How does a binder grip a helical surface where oily side chains lie among charged ones? This site, on a winged helix DNA-binding protein from Comamonadaceae, mixes aromatic rings and leucines with acids and arginines. A partner must cover the nonpolar parts without stranding charges away from water.

Target: MTDSRDPAFRHLIASQINAASSALRRSQALRLRREFDLSEVEWRTILLIEFMQPVRLRDVAAESAADKAQISRIVTALVKRGLIVRQEYASDARSAFLSLSTSGKDLAARLSQLAAQYEAELRTELGQAGAELLLRTLAVVRDKAMHSALAEERLGATARR

The starting binder is a nanobody, numbered sequentially along its chain: QVQLVESGGGLVQAGGSLRLSCAASGRTYIINIMGWFRQAPGKEREIVGAIHLVFDFRYYADSVRGRVTISRDYAQNTVYLQMNSLKPEDTAVYYCAAENNSFSSASFGVERFEYWGQGTQVTVSS

Here is the predicted structure of the unmutated complex.
């Protein structure tokens, strides 16, 4: 039995991973907007600041890999919402440090609880063995992709010379 | 239930480079943050840098910022510390540490980390 429209193309591992990632991201974004009035970039910025605090804006922008102007506007809005505190040194206002406010810490804890709930739901659907296998195989895929990207960067640099 | 083993230490001349490895084994899926610490003779153990394993956020102490990079091998559960432009004051025993499951408080103190490796010696000669 031969399928002239190769169905294996529709089941490419990379295509399935991208589709699953997009579905997870969409469901999370809808929940974050409804429950917290947060965009994905805002949520990630809060967690990044929690990880690095006390931290300068330029270091947040550098680590986020996002547009610096966008990160600056997001941080300004989160300070206005009372979720982030900006602390300035008297001698240099541009050396201001960012940290979570009390409300920001409470929000980060609730975001952590939501993430744990999502993880528990996924593990229930997959089962213990399924979840462990998925995590191991995803790690292999990420390592392969990183190695390939480095190789392509080297080939691109060599070809231009 | 998590074991950490450091490797890659040694003797290197000032200005040189060295890459440390930390291999994690056991119930590694419970680890969210891994950190590198160092302890020079007669000094307290201090943070060098940390990585959030879920979001790939990285933190570096000011004393090493711009000279070190943390990276990882996902399939082998290994985290690396690449150290460049090494100075004699970087001489210390370097420890890998791991924390199992929380968003952080405000600092990376030793008391925050539950699992520790045995350490690897780095010596930088002038």
């Amino acid at each position: 039995m031969t399928d002239s429209r190769d169905p294996a193309f529709r089941h490419l591992i990379a295509s399935q991973i991208n589709a699953a990632s997009s579905a997870l991201r969409r469901s999370q974004a809808l929940r974050l907007r409804r429950e917290f009035d947060l965009s994905e970039v805002e949520w990630r910025t809060i967690l990044l600041i929690e990880f690095m605090q006390p931290v300068r804006l330029r270091d947040v922008a550098a680590e986020s890999a996002a547009d610096k102007a966008q990160i600056s506007r997001i941080v300004t809005a989160l300070v206005k919402r009372g979720l982030i505190v900006r602390q300035e040194y008297a001698s240099d206002a541009r050396s201001a440090f960012l940290s979570l406010s009390t409300s920001g810490k409470d929000l980060a804890a609730r975001l952590s609880q939501l993430a744990a709930q999502y993880e528990a739901e996924l593990r229930t659907e997959l089962g213990q063995a399924g979840a462990e296998l998925l995590l191991r195989t995803l790690a292999v895929v990420r390592d392969k992709a990183m190695h390939s990207a480095l190789a392509e960067e080297r080939l691109g640099a060599t070809a231009r010379r | 239930q998590v074991q950490l083993v450091e490797s890659g230490g040694g003797l290197v001349q000032a200005g040189g480079s060295l890459r440390l490895s930390c291999a994690a084994s056991g119930r590694t899926y419970i680890i969210n943050i891994m950190g590198w610490f160092r302890q020079a003779p007669g000094k307290e153990r201090e943070i060098v840098g940390a990585i959030h394993l879920v979001f790939d956020f990285r933190y570096y102490a000011d004393s090493v910022r711009g000279r070190v990079t943390i990276s990882r091998d996902y399939a082998q559960n290994t985290v690396y510390l690449q150290m460049n432009s090494l100075k004699p004051e970087d001489t210390a025993v370097y420890y890998c540490a791991a924390e199992n499951n929380s968003f952080s408080s405000a600092s990376f103190g030793v008391e925050r980390f539950e699992y520790w490796g045995q350490g690897t010696q780095v010596t930088v000669s002038s």

Every structure and outcome here is a computer prediction, not a measurement. Each candidate mutates the running best, initially this nanobody, and is compared with it.

## Candidate 1

In the binder's CDR2, A50 grazes target F51 and D56 grazes target E63. Do A50→Y and D56→Y make a worse binder?

Prediction: Yes, it binds worse. Y50 hydrogen-bonds to the target's F51 backbone, and Y56 reaches target R142 and M146. But the binder moves, and its F55 leaves target W43 and L47. The added bulk may displace better contacts than it creates.

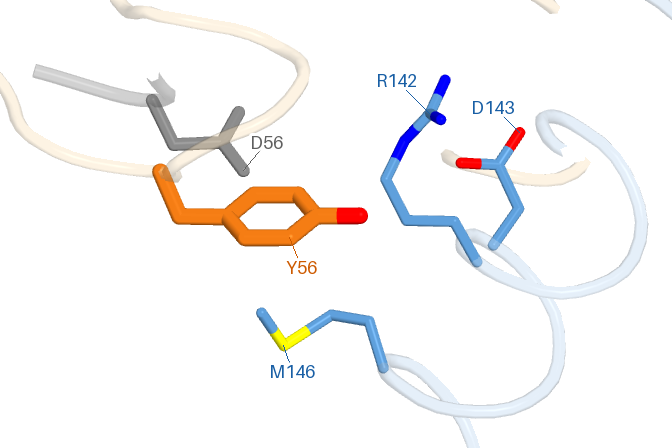
D56→Y near target R142, D143 and M146, with the old side chain gray, the new one orange and target residues blue. The close-ups each come from a single predicted structure, whose polar contacts are dashed; only those that persist from model to model count as bonds in the text.

## Candidate 2

In CDR3, F103 rests against target S112, while S105 brushes target Q53. Would you expect F103→Y and S105→A to loosen the hold?

Prediction: No, the hold is about the same, and neither is kept. Y103 lies against target E50 instead, and A105 has no lasting contact, apparently an even trade.

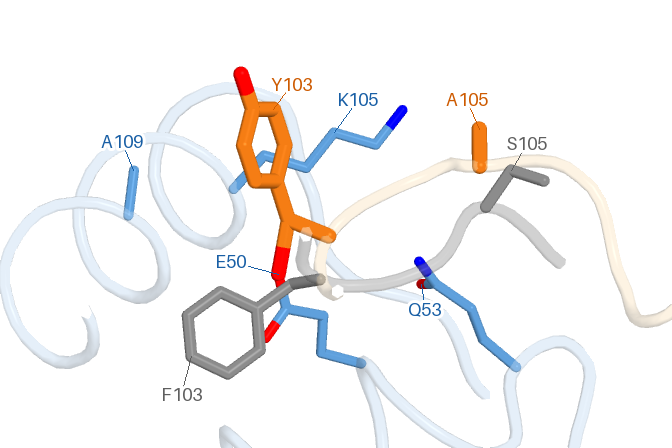
F103→Y and S105→A near target E50, Q53, K105 and A109, with the old binder laid onto the new pose.

## Candidate 3

CDR2's F57 covers target L47, L48 and F51, and S105 skims target Q53. Do F57→W and S105→G hurt or help binding?

Prediction: They help, giving a new running best. W57 keeps all three partners and adds target E63, while binder F55 gains target R44. G105 still only skims Q53. The broader ring plausibly covers the patch more fully, though the two mutations are not separated.

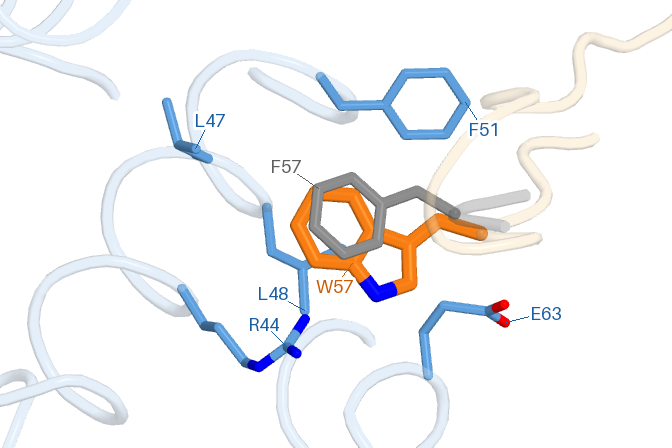
F57→W among target R44, L47, L48, F51 and E63.

## Candidate 4

CDR1's Y29 touches target E132, CDR2's H52 meets target F51, and W57 spans target L47, L48, F51 and E63. Is a variant with Y29→N, H52→F and W57→M worth pursuing?

Prediction: No, it binds far worse, with no reliable placement on the target. Flexible methionine may be a poor substitute for a broad ring, but any of the three could be responsible.

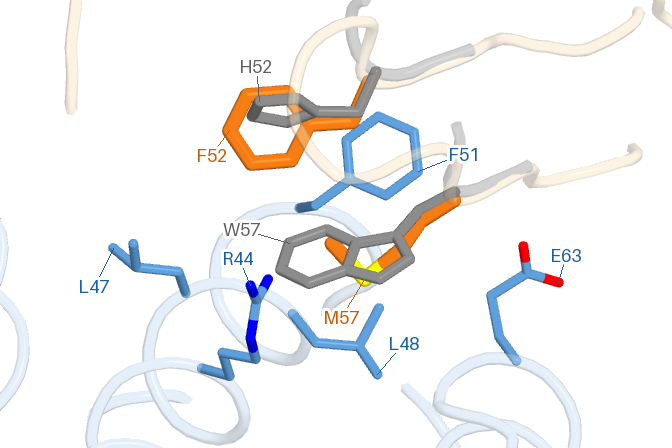
W57→M and H52→F, laid onto the earlier design's pose, near target R44, L47, L48, F51 and E63.

## Candidate 5

With Y29 still against target E132 and W57 on the leucine patch, what consequence do Y29→Q and W57→D have?

Prediction: Binding becomes far weaker, and no convincing complex forms. Aspartate would put a negative charge among the target's leucines and near its E63, making it the likelier culprit.

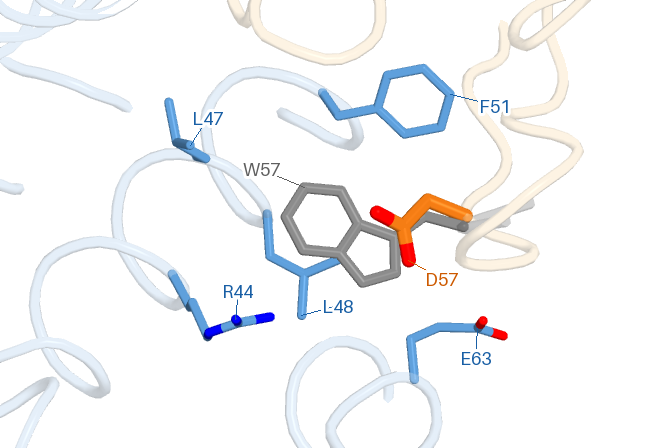
W57→D with target R44, L47, L48, F51 and E63.

## Candidate 6

CDR2's Y59 leans on target F51, while CDR3's N101 has no regular partner. Are Y59→E and N101→T expected to increase affinity?

Prediction: No, a decrease is expected. E59 still meets F51 and T101 remains free, while binder R72 comes near the like-charged target R142. A carboxylate is probably a poorer neighbour for F51 than an aromatic ring.

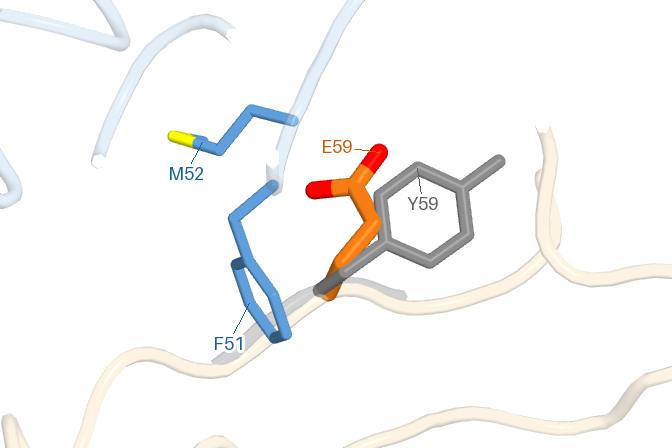
Y59→E beside target F51 and M52.

## Candidate 7

CDR1's I33 sits against target F51, and F103 now lacks a consistent contact. Is the binder worse after I33→W and F103→D?

Prediction: Yes, far worse. W33 still meets F51 and D103 grazes target S112, but the binder repositions, and its H52 and Y59 both lose F51. Tryptophan may crowd out its neighbours, and a new salt bridge from binder R72 to target D143 does not compensate.

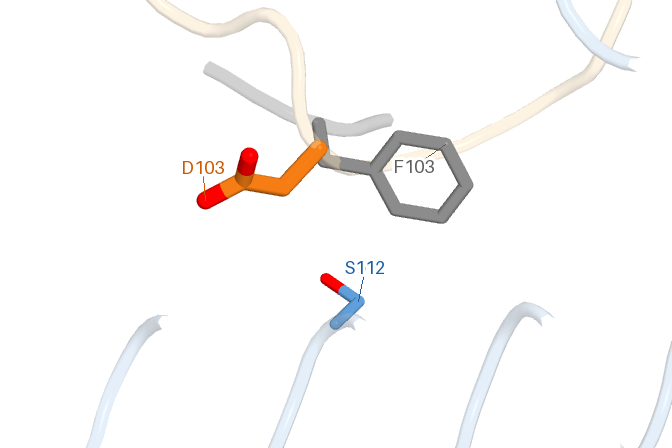
F103→D near target S112, with the old binder laid onto the new pose.

## Candidate 8

Y29 contacts target E132, and CDR3's A106 brushes target Q53. Would Y29→K and A106→S loosen the hold?

Prediction: No, it is essentially unchanged, and the running best stays. Neither new residue keeps a partner, so lysine forms no lasting salt bridge with E132. Y29 looks dispensable, which points suspicion in candidates 4 and 5 toward their other mutations.

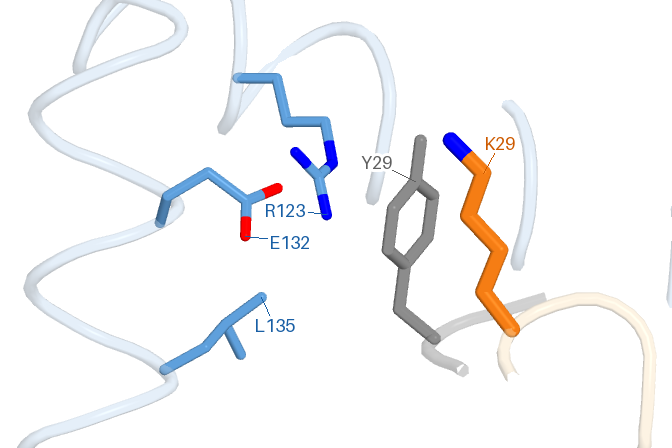
Y29→K near target R123, E132 and L135.

## Candidate 9

CDR2's V54 grazes target R142, D56 now forms a salt bridge with that arginine, and N101 is free. Do V54→I, D56→E and N101→F hurt or help?

Prediction: Neither, so they are set aside. I54 still grazes R142, F101 finds no partner, and E56 gives up the bridge for faint contact with target E63 and M146. A new backbone hydrogen bond from binder G105 to target E50 may offset that loss.

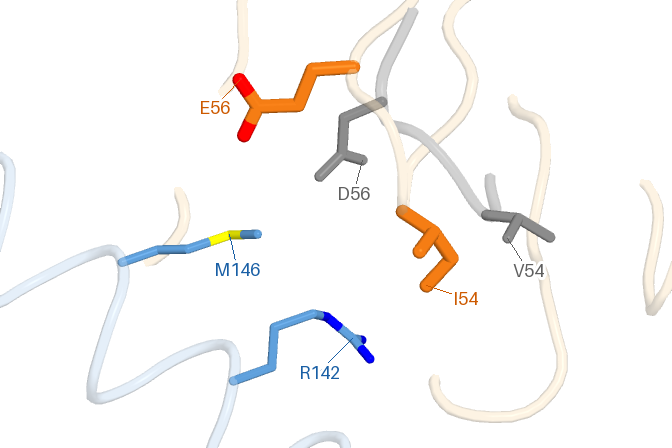
D56→E and V54→I near target R142 and M146.

## Candidate 10

CDR2's R58 hydrogen-bonds through its backbone to target E63, and CDR3's S107 has no stable contact. Is the variant with R58→L and S107→A worth pursuing?

Prediction: Yes, it binds better and becomes the running best. L58 keeps the hydrogen bond, which needs no arginine side chain, and A107 lightly meets target Q53 and P54. These small contact changes do not clearly explain the gain.

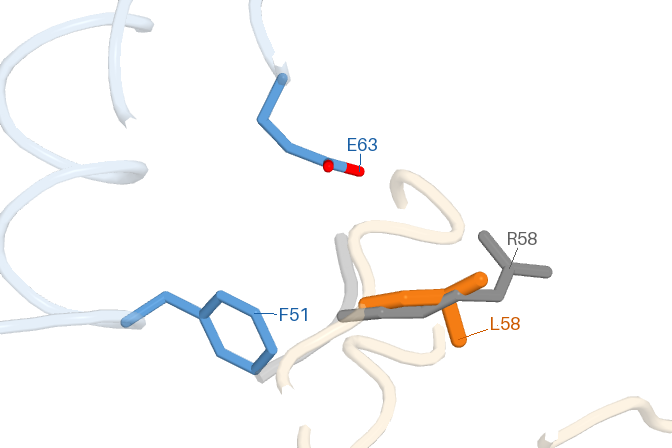
R58→L near target F51 and E63.

## Candidate 11

I33 and H52 both lie against target F51, and CDR2's L53 just reaches target R142. What do I33→P, H52→D and L53→E do to binding?

Prediction: It becomes far weaker, with no dependable binding position. Proline may distort the backbone, and aspartate would place a charge against F51's ring, though the causes cannot be separated.

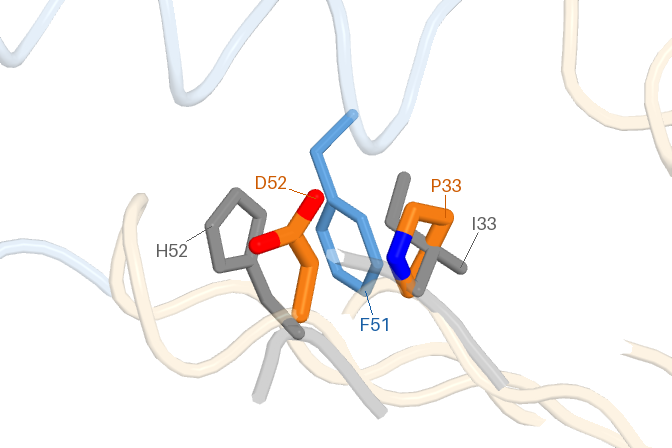
I33→P and H52→D beside target F51, laid onto the earlier design's pose.

## Candidate 12

I33 contacts target F51, CDR3's S104 skims target E50, and G105 now makes a backbone hydrogen bond to target Q53. Should I33→F, S104→N and G105→K raise affinity?

Prediction: No, a large decrease is expected. F33 keeps F51, but N104 and K105 make only glancing contacts. The binder settles differently, losing the bond from its L58 to target E63. As in candidate 7, a ring at 33 may be too bulky.

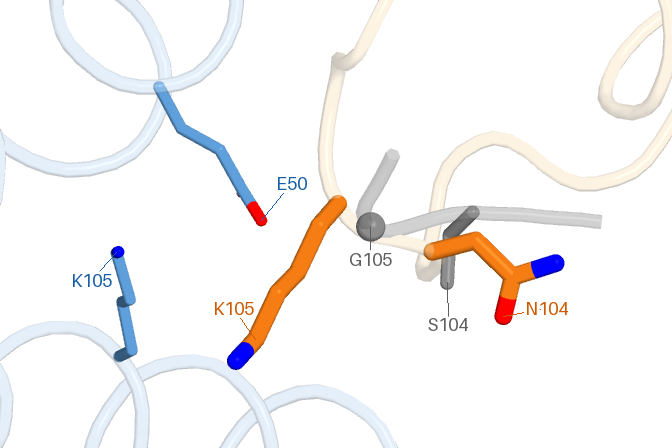
G105→K and S104→N near target E50 and K105, with the old binder laid onto the new pose.

## Candidate 13

W57 covers the leucine patch, L58 bonds to target E63, and S104 brushes target E50. Do W57→F, L58→V and S104→F leave a worse binder?

Prediction: Yes, much worse. F104 takes up target L47, while F57 retains only target L48 and F51. The binder shifts, V58 loses the backbone bond, and D56 loses its bridge to target R142. The starting design tolerates F57, so the smaller ring is probably only part of the story.

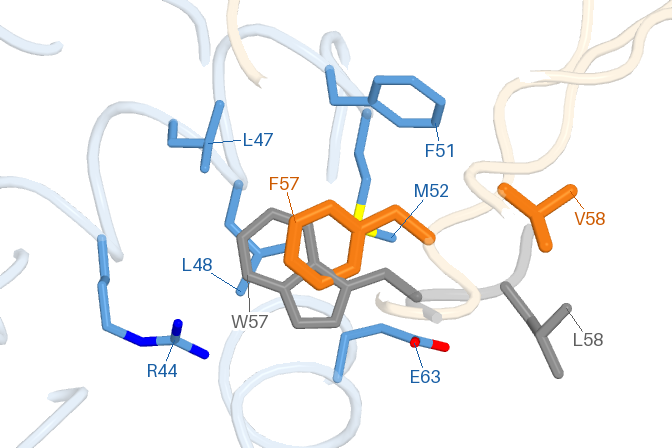
W57→F and L58→V among target R44, L47, L48, F51, M52 and E63.

## Candidate 14

L53 grazes target R142, W57 lies across the leucine patch, and A106 grazes target Q53. Would you expect L53→E, W57→Y and A106→Y to loosen the hold?

Prediction: Yes, greatly, and no credible arrangement emerges. Y57's hydroxyl may suit the leucines poorly, but L53→E also appears in candidate 11 and is equally suspect.

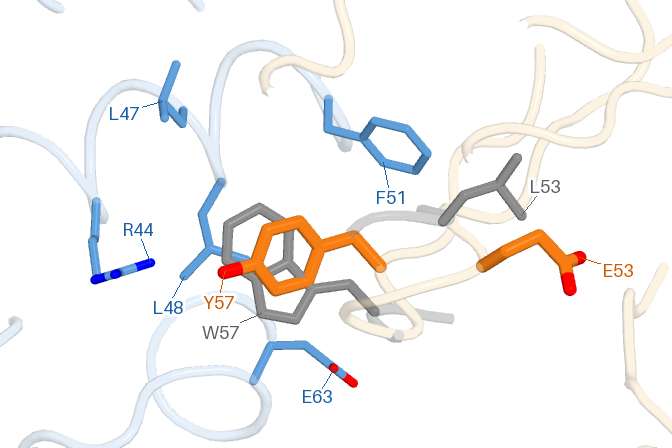
W57→Y and L53→E with target R44, L47, L48, F51 and E63.

## Candidate 15

I33 and CDR3's F108 both press on target F51, and A106 skims target Q53. Do I33→T, A106→S and F108→Q hurt or help?

Prediction: They help, and all three are carried forward. T33 keeps F51, S106 has no fixed partner, and Q108 hydrogen-bonds to the target's M52 backbone, although binder F55 loses target L47. The new bond and compact threonine are plausible contributors; A106→S was already part of a neutral pair in candidate 8.

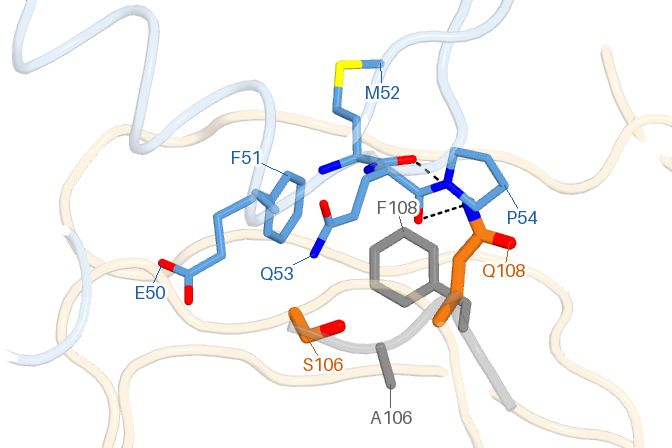
F108→Q and A106→S near target E50, F51, M52, Q53 and P54.

## Candidate 16

In CDR3, S104 lightly touches target E50, and G109 has no persistent contact. Is a variant with S104→L and G109→D worth pursuing?

Prediction: No, it binds worse. L104 reaches target L47 and D109 stays unpaired. CDR1 gains contacts with target E132 and L135, but framework Y74 loses target A139 and R142, which may cost more.

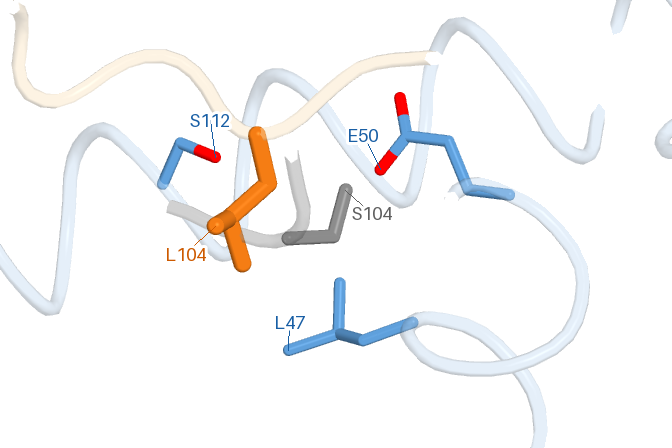
S104→L near target L47, E50 and S112.

## What this target wants

The overall best is candidate 15, carrying I33→T, F57→W, R58→L, S105→G, A106→S, S107→A and F108→Q. It is predicted to bind far better than the start, with moderate confidence in the modelled interface.

Final sequence: QVQLVESGGGLVQAGGSLRLSCAASGRTYIINTMGWFRQAPGKEREIVGAIHLVFDWLYYADSVRGRVTISRDYAQNTVYLQMNSLKPEDTAVYYCAAENNSFSGSAQGVERFEYWGQGTQVTVSS

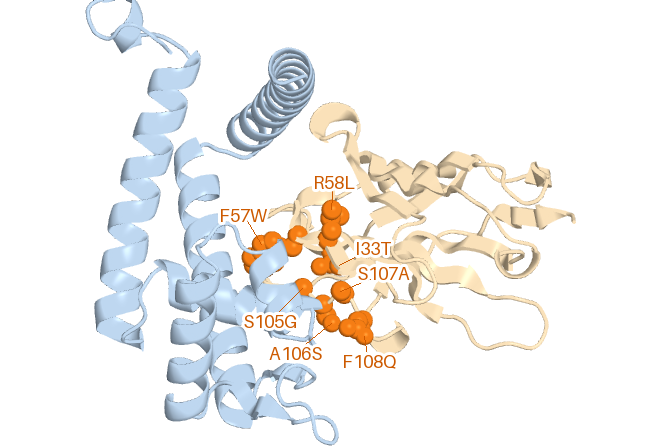
The final complex, with the target pale blue, the binder pale orange and side chains that differ from the start as orange spheres.

The predictions favor a nonpolar and aromatic core built largely from CDR2. Binder W57 spreads over target L47, L48 and F51, with F55 against target W43 and R44. Binder H52 and Y59 surround F51 together with the compact T33, A50 and A107.

Polar contacts border this core. Binder D56 pairs with target R142, the L58 backbone bonds to target E63, and the Q108 amide reaches the target's M52 backbone. Framework Y74 and A75 hold the helix around target A139 and D143.

Although every candidate combines mutations, the predictions consistently disfavor large rings at binder position 33, acids at 52, 53, 57 or 59, and anything larger than serine at 104. Extra contacts at the edge, such as those to target E132, do not appear to repay disturbing the core or the framework's grip.